Sequence changes in a nanobody designed against MepB

The target is the MepB protein from Microbacteriaceae: MRTLRARHRDCSEPSADATNADYGAQTLTIDGLTARLRIGRVTPRKVGLFVAVWERGDDGTTRPFAAEGDTELLLVIVRDDAQLGLFTFPRRALCEHGILSVAGEGGKRGFRLYPPWSETSSAQARRTQQWQQGYFETISDLPA

The starting nanobody, numbered sequentially along its chain, is: EVQLVESGGGLVQAGGSLRLSCVASGITIKNRLLAWYRQPPGNERDWVATIFVRFTGYADSVKGRFTVSRDNAKNTLYLQMNSLEPEDTATYYCWDFFKDIWGQGTLVTVSS

The predicted pose of the binder on its target:
Amino acid sequence: MRTLRARHRDCSEPSADATNADYGAQTLTIDGLTARLRIGRVTPRKVGLFVAVWERGDDGTTRPFAAEGDTELLLVIVRDDAQLGLFTFPRRALCEHGILSVAGEGGKRGFRLYPPWSETSSAQARRTQQWQQGYFETISDLPA
Amino acid sequence: EVQLVESGGGLVQAGGSLRLSCVASGITIKNRLLAWYRQPPGNERDWVATIFVRFTGYADSVKGRFTVSRDNAKNTLYLQMNSLEPEDTATYYCWDFFKDIWGQGTLVTVSS
């Protein structure tokens, strides 16, 4: 069993890379649906956030989540200085937008996120933000 | 200063139940990502259960026996442990993802 024990590092030495891998091992459930949890990363000089959505196989290689797998929801925490939000993407949305692989083909190891507070300008970014907003909720009870 | 303090551990016979508490100060636990871990004697710390917003998750070894919950009014995270087995003997810790802080732990001993 993979554990969050890798995150018991000394508080003086920050590490950003292990967080998504650790949370990818946890299975969360709502109404019987299996979910994976990820953290959106703000990227410098680009609007929005990026999220890694890969898993490590038994052979140590990484791959996109598979549509044939057991993942029914992808939860992505997103944050700016003032706000915390949560995307809850069902399998159907992930397939429709090419995020999950099908029969070992396609899929993405990561993709862009545009919460409502992102000021998108390109047509592609606006289109992505539009479909993503249907899966977004603000988590307003965390003080800054 | 953010602090997590576990309590409720103790000695219990196999098949028994305990409820662990983790009282938080310096943060409001509502909607936060919080988890329970346990460290069996001489072993590494293992994930037990997670609660985040409306979502919960459990390690396979405790699924169906343990329940994680929170009481926002008391700012307290709970772990209800039923049908305890000797293999559940461990020091139990609560953890907050956002601050990356741990409590001091509470010892649970399950005798056969």

All structures and effects on binding described here are computed predictions, and none has been tested experimentally.

1. With Leu33Phe, Phe52His and Tyr58Glu, the nanobody scores far below the starting design, which remains the parent sequence. Binder Phe52 originally lies against target Leu37, Ile77, Leu86 and Ile139, while Leu33 grazes that patch and Tyr58 has no stable contact. The variant cannot be placed reliably. Polar histidine may suit this hydrophobic surface poorly, although its effect is not isolated.

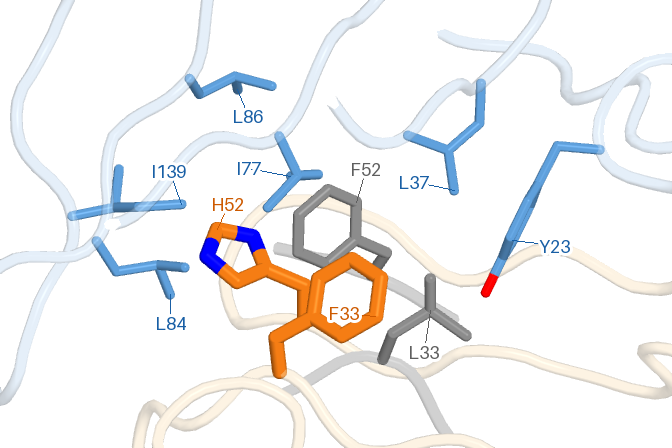
Phe52His and Leu33Phe near target Leu37, Ile77, Leu86 and Ile139, with old side chains gray, new ones orange and target residues blue. Throughout, dashed lines are the polar contacts of just the one model drawn; the text counts only contacts that most of the models share.

2. The combination of Lys30Ser, Thr56Ile and Phe97Leu scores below the parent sequence and is dropped. Beforehand, binder Lys30 forms a salt bridge with target Asp141, Thr56 pairs its backbone with that of target Thr29, and Phe97 rests on target Tyr23 and Ile39. No dependable model of the variant shows which contacts suffer.

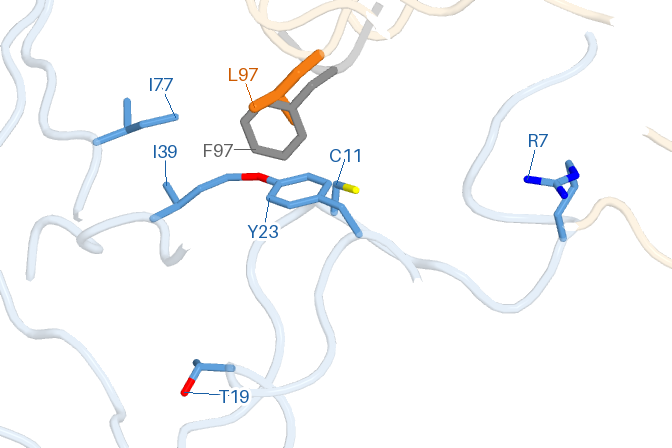
Phe97Leu beside target Tyr23, Ile39 and Ile77.

3. Lys30His, Arg54Asp and Ala59Phe together score far below the parent sequence and are discarded. Binder Ala59 only brushes target Met1, but Lys30 and Arg54 form salt bridges with target Asp141 and Glu137, respectively. The new arrangement is uncertain, though an aspartate facing Glu137 could turn attraction into repulsion.

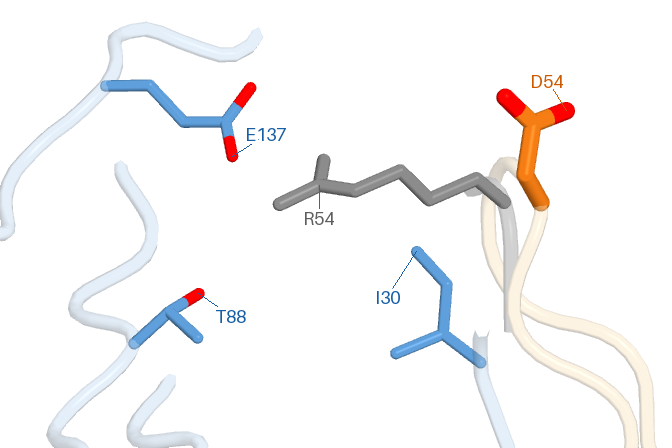
Arg54Asp, overlaid on the earlier pose, near target Ile30 and Glu137.

4. A variant carrying Phe97Glu and Asp100Asn scores above the parent sequence and replaces it. Binder Glu97 keeps the contact with target Ile39 but not Tyr23, and position 100 has no stable partner before or after. As the nanobody shifts, its Phe98 gains packing and a backbone hydrogen bond with target Arg79, while its Phe52 leaves target Leu37 and Ile139. The new interactions may outweigh those lost.

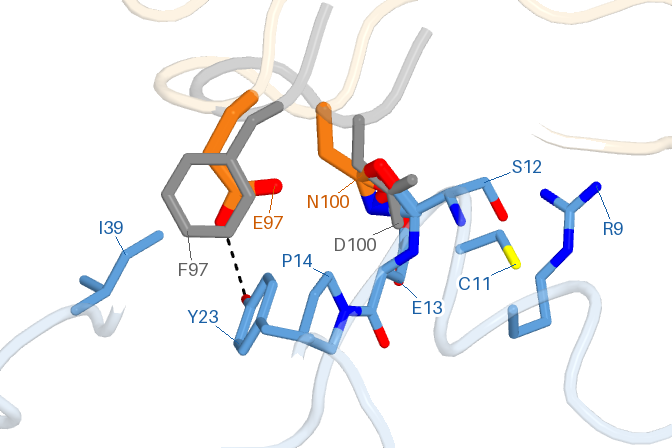
Phe97Glu and Asp100Asn with target Tyr23 and Ile39.

5. Introducing Phe52Met, Arg54Gln and Phe98Leu gives a design that scores far below the parent sequence, which is retained. Binder Phe52 had contacted target Ile77 and Leu86, and Phe98 target Ile77, Arg79, Leu84 and Leu142. Losing both rings, along with the charge that pairs with target Glu137, may explain why no convincing complex emerges.

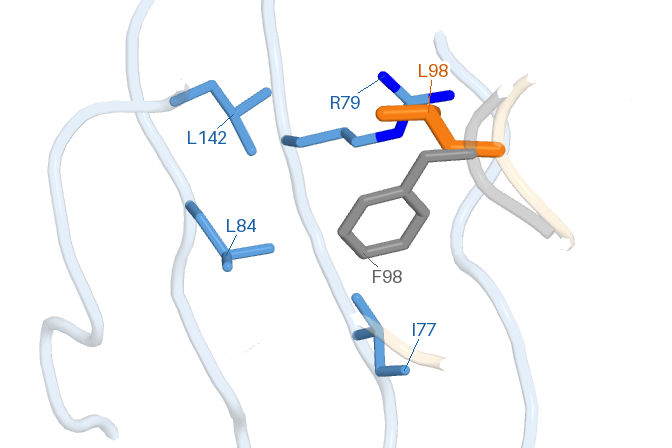
Phe98Leu, overlaid on the earlier pose, among target Ile77, Arg79, Leu84 and Leu142.

6. The changes Asn31Asp, Glu97Arg and Asn100Asp score below the parent sequence and are not kept. The nanobody docks differently: its residue 31 moves from target Ile139 to Leu28, and its residue 97 leaves target Ile39 for a salt bridge with Glu137. Position 100 stays unengaged. The new ion pair apparently does not compensate for the rearrangement.

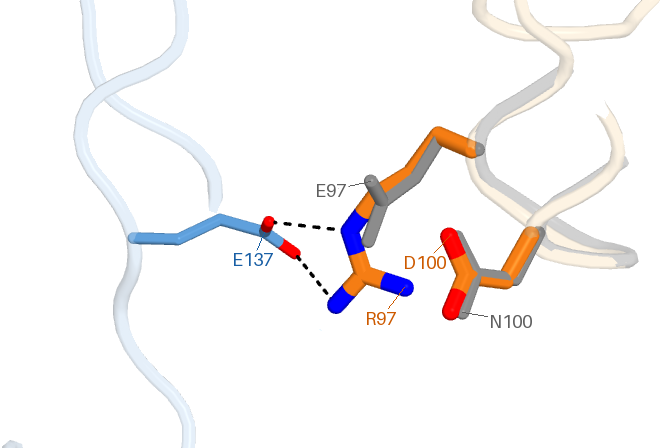
Glu97Arg and Asn100Asp with target Glu137, the old binder overlaid on the new pose.

7. With Thr28Met, Thr50Asn and Phe98Asp, the design scores far below the parent sequence and is rejected. Binder Thr28 had touched target Pro143, while Thr50 hydrogen-bonded to target Gln26 and lay against Leu28. The variant's placement is unresolved, but putting a carboxylate into the largely hydrophobic site of binder Phe98 is plausibly costly.

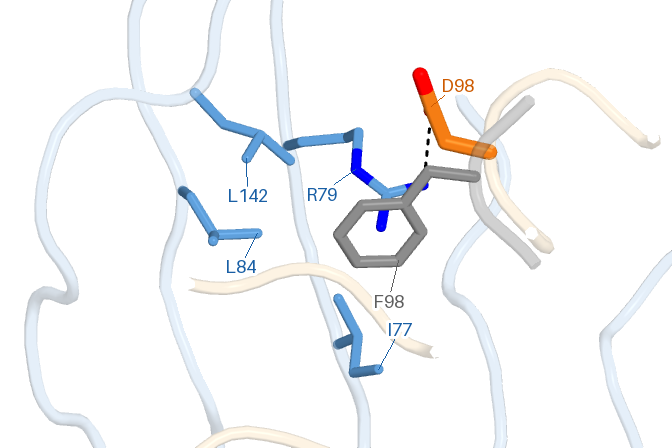
Phe98Asp among target Ile77, Arg79, Leu84 and Leu142.

8. Asn31Arg, Thr56Ile and Glu97Phe jointly score below the parent sequence, which stands. Binder Arg31 trades target Ile139 for a salt bridge with Glu137 and a hydrogen bond to the Thr138 backbone, and Phe97 reaches target Ile77 as well as Ile39. In the shifted complex, however, binder residue 56 loses its backbone bond to target Thr29, and Leu33 leaves target Leu37 and Ile77. These losses may dominate.

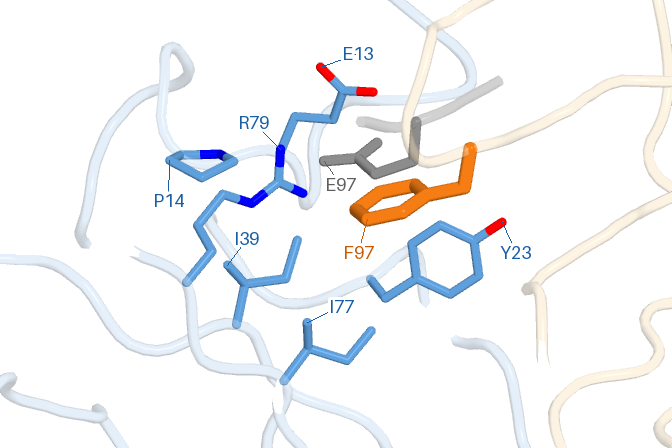
Glu97Phe near target Tyr23, Ile39, Ile77 and Arg79.

9. Combining Ile27Lys, Asn31Asp and Val53Arg yields a design that scores above the parent sequence, and all three are carried forward. Binder residue 53 exchanges packing against target Ile139 for a salt bridge with Glu137, while binder Arg54 switches from Glu137 to target Asp31. The shift also brings binder Phe55 against target Ala35 and Leu73. The binder's own Asp31 stays on target Ile139, and Lys27 only skims target Asp141. Giving two target acids an arginine each is a likely benefit.

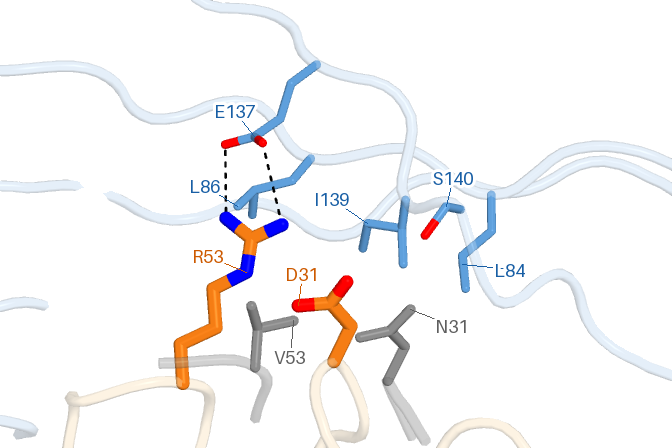
Asn31Asp and Val53Arg near target Glu137 and Ile139.

10. The pair Arg54Lys and Gly57Ser scores far below the parent sequence and is set aside. Binder Arg54 had rested on target Ile30 while pairing with target Asp31, and Gly57 lightly touched target Thr27 and Leu28. No reliable complex is obtained. Lysine may not reproduce arginine's geometry, or serine may crowd a position suited to glycine.

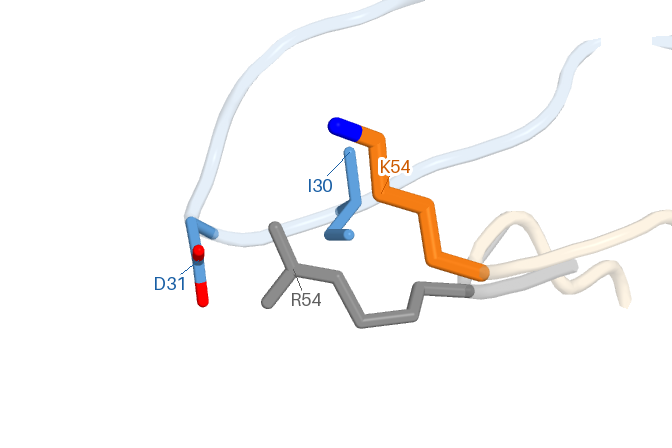
Arg54Lys beside target Ile30 and Asp31.

11. After Glu97Tyr and Asn100Asp, the nanobody scores below the parent sequence, so neither is adopted. Binder Glu97 by now packs against and hydrogen-bonds to target Tyr23, whereas Tyr97 meets target Ile39 in a shifted complex. The lost bond may matter, as may the added charge at position 100, despite its lack of stable contacts.

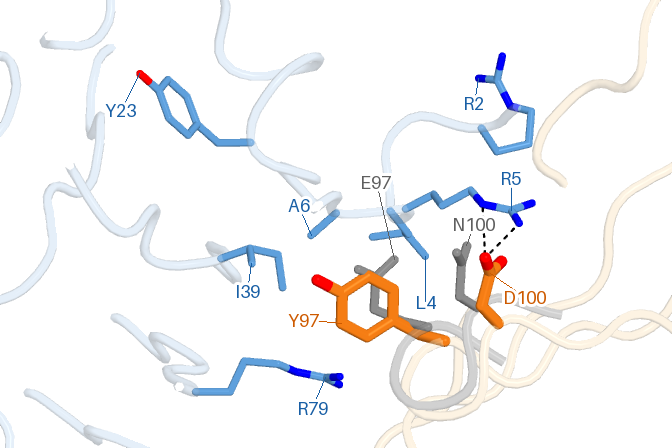
Glu97Tyr and Asn100Asp with target Tyr23, Ile39 and Arg79.

12. The variant with Ile29Val and Arg32His scores above the parent sequence and succeeds it. Binder His32 replaces a salt bridge to target Asp141 with a hydrogen bond and packing, while residue 29 remains unengaged. The nanobody shifts, so that its Lys99 pairs with Asp141 and its Glu97 exchanges the hydrogen bond to target Tyr23 for a backbone bond to target Arg79. The benefit may therefore be partly indirect.

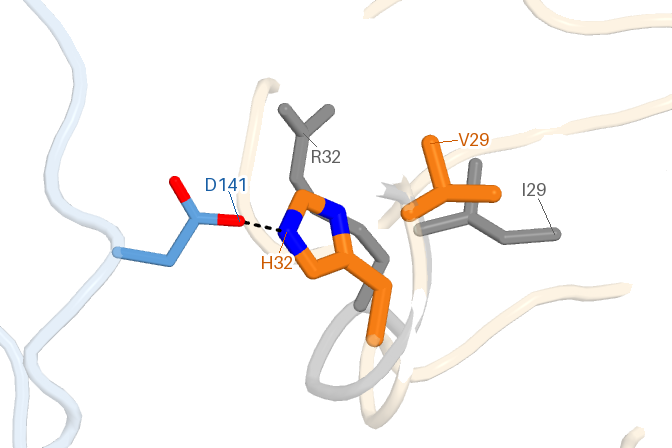
Arg32His and Ile29Val with target Asp141.

13. Phe52Tyr with Arg53Trp scores far below the parent sequence and goes no further. Tryptophan cannot maintain binder Arg53's salt bridge to target Glu137, and tyrosine adds a hydroxyl where Phe52 met the nonpolar target Leu86. Either could contribute, but the variant's position is too uncertain to tell.

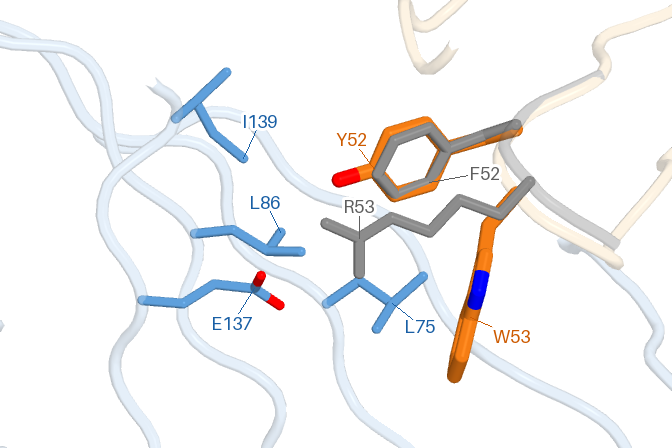
Arg53Trp and Phe52Tyr, overlaid on the earlier pose, near target Leu86 and Glu137.

14. A design bearing His32Leu and Tyr58Lys scores far below the parent sequence and is discarded. Leucine cannot supply binder His32's hydrogen bond to target Asp141, while Tyr58 had only grazed target Thr27. The variant has no trustworthy placement, and these modest contacts do not readily explain so large a drop.

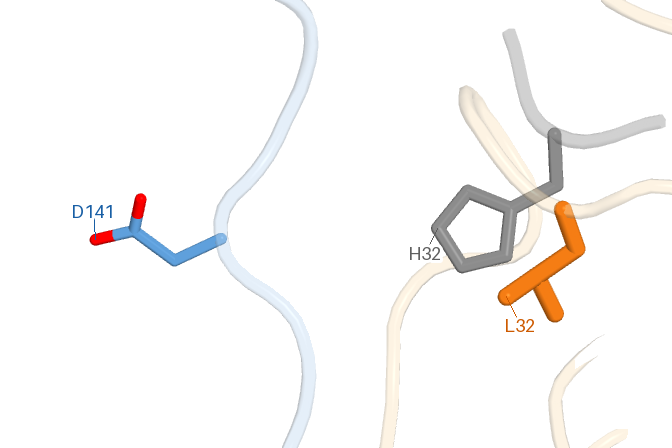
His32Leu beside target Asp141.

15. Together, Arg53Tyr, Phe55Met and Gly57Ser score far below the parent sequence, which is kept. Binder Phe55 had filled a hydrophobic pocket formed by target Leu28, Ile30, Ala35, Leu73 and Leu75. Flexible methionine may fill it less well, but the charge facing target Glu137 and the glycine are also lost, and no reliable structure separates these effects.

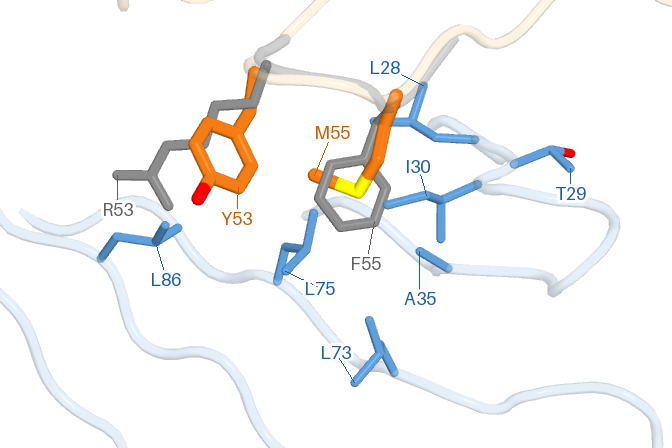
Phe55Met and Arg53Tyr, overlaid on the earlier pose, with target Leu28, Ile30, Ala35, Leu73 and Leu75.

16. With Thr50Ile and Thr56Ile, the nanobody scores far below the parent sequence, and both threonines stay. In the shifted complex, binder residue 50 leaves target Gln26 and Leu28 for Tyr23, and residue 56 loses its backbone bond to target Thr29. Isoleucine has the same backbone groups as threonine, so that loss probably reflects displacement of the loop.

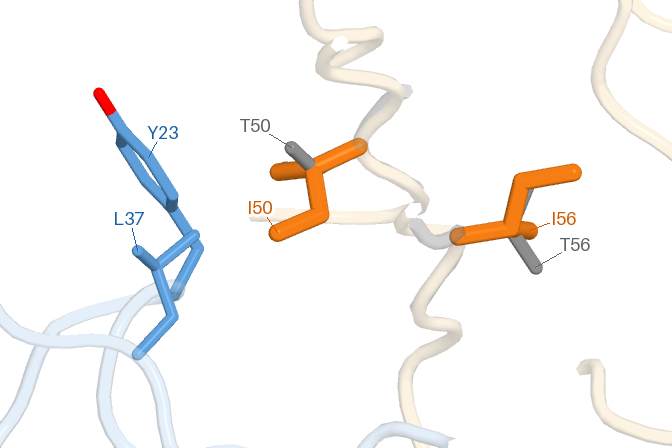
Thr50Ile and Thr56Ile with target Tyr23 and Leu37, the old binder overlaid on the new pose.

17. The changes Thr28Ser, Lys30Ser and Asn100Tyr score above the parent sequence and are adopted. Where binder Asn100 only brushed target Arg79, Tyr100 lies against it and forms a hydrogen bond. Neither serine makes a stable contact, and binder Lys99 loses its salt bridge to target Asp141. Tyrosine, whose ring suits arginine's flat guanidinium group, is a plausible contributor, although it is not tested alone.

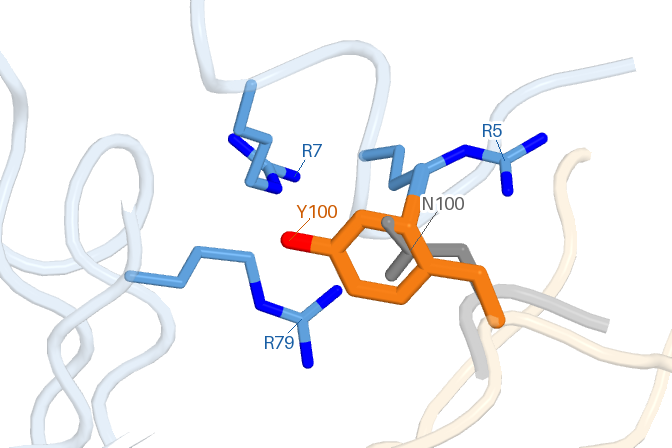
Asn100Tyr near target Arg5, Arg7 and Arg79.

The design from trial 17 is the best overall, scoring far above the start with a confidently predicted interface. It carries Ile27Lys, Thr28Ser, Ile29Val, Lys30Ser, Asn31Asp, Arg32His, Val53Arg, Phe97Glu and Asp100Tyr.

Its sequence is: EVQLVESGGGLVQAGGSLRLSCVASGKSVSDHLLAWYRQPPGNERDWVATIFRRFTGYADSVKGRFTVSRDNAKNTLYLQMNSLEPEDTATYYCWDEFKYIWGQGTLVTVSS

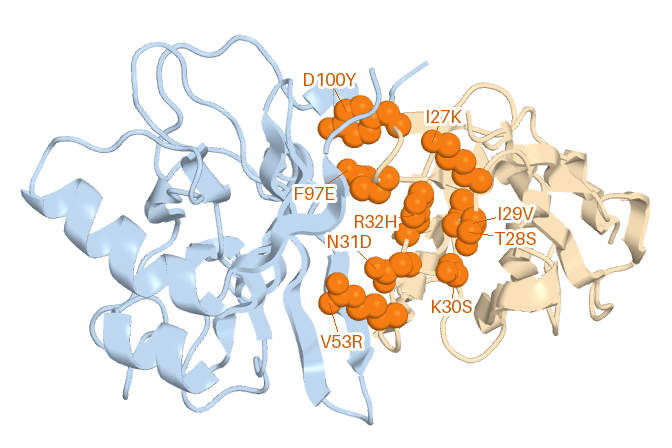
The final complex, with the target pale blue, the binder pale orange and side chains that differ from the start as orange spheres.

Because every trial combines changes, preferences at single positions are inferences. The predictions favor a binder that covers MepB's hydrophobic strands: Phe55 in the pocket around target Leu28, Ile30 and Leu75, Phe52 on target Leu86, Phe98 on target Leu84 and Ile139, and Leu33 on target Leu37. Around this core, they favor arginines at binder positions 53 and 54, facing target Glu137 and Asp31, and threonines at 50 and 56, bonding to target Gln26 and the Thr29 backbone. In CDR3, backbone hydrogen bonds involving Glu97 and Phe98 join the aromatic Tyr100 in holding target Arg79.

The predictions disfavor designs that replace the three phenylalanines with polar or aliphatic residues, remove either arginine, or put isoleucine at binder position 56 or serine at 57. New contacts appear to be worth little when they displace the backbone pairing between CDR2 and the target.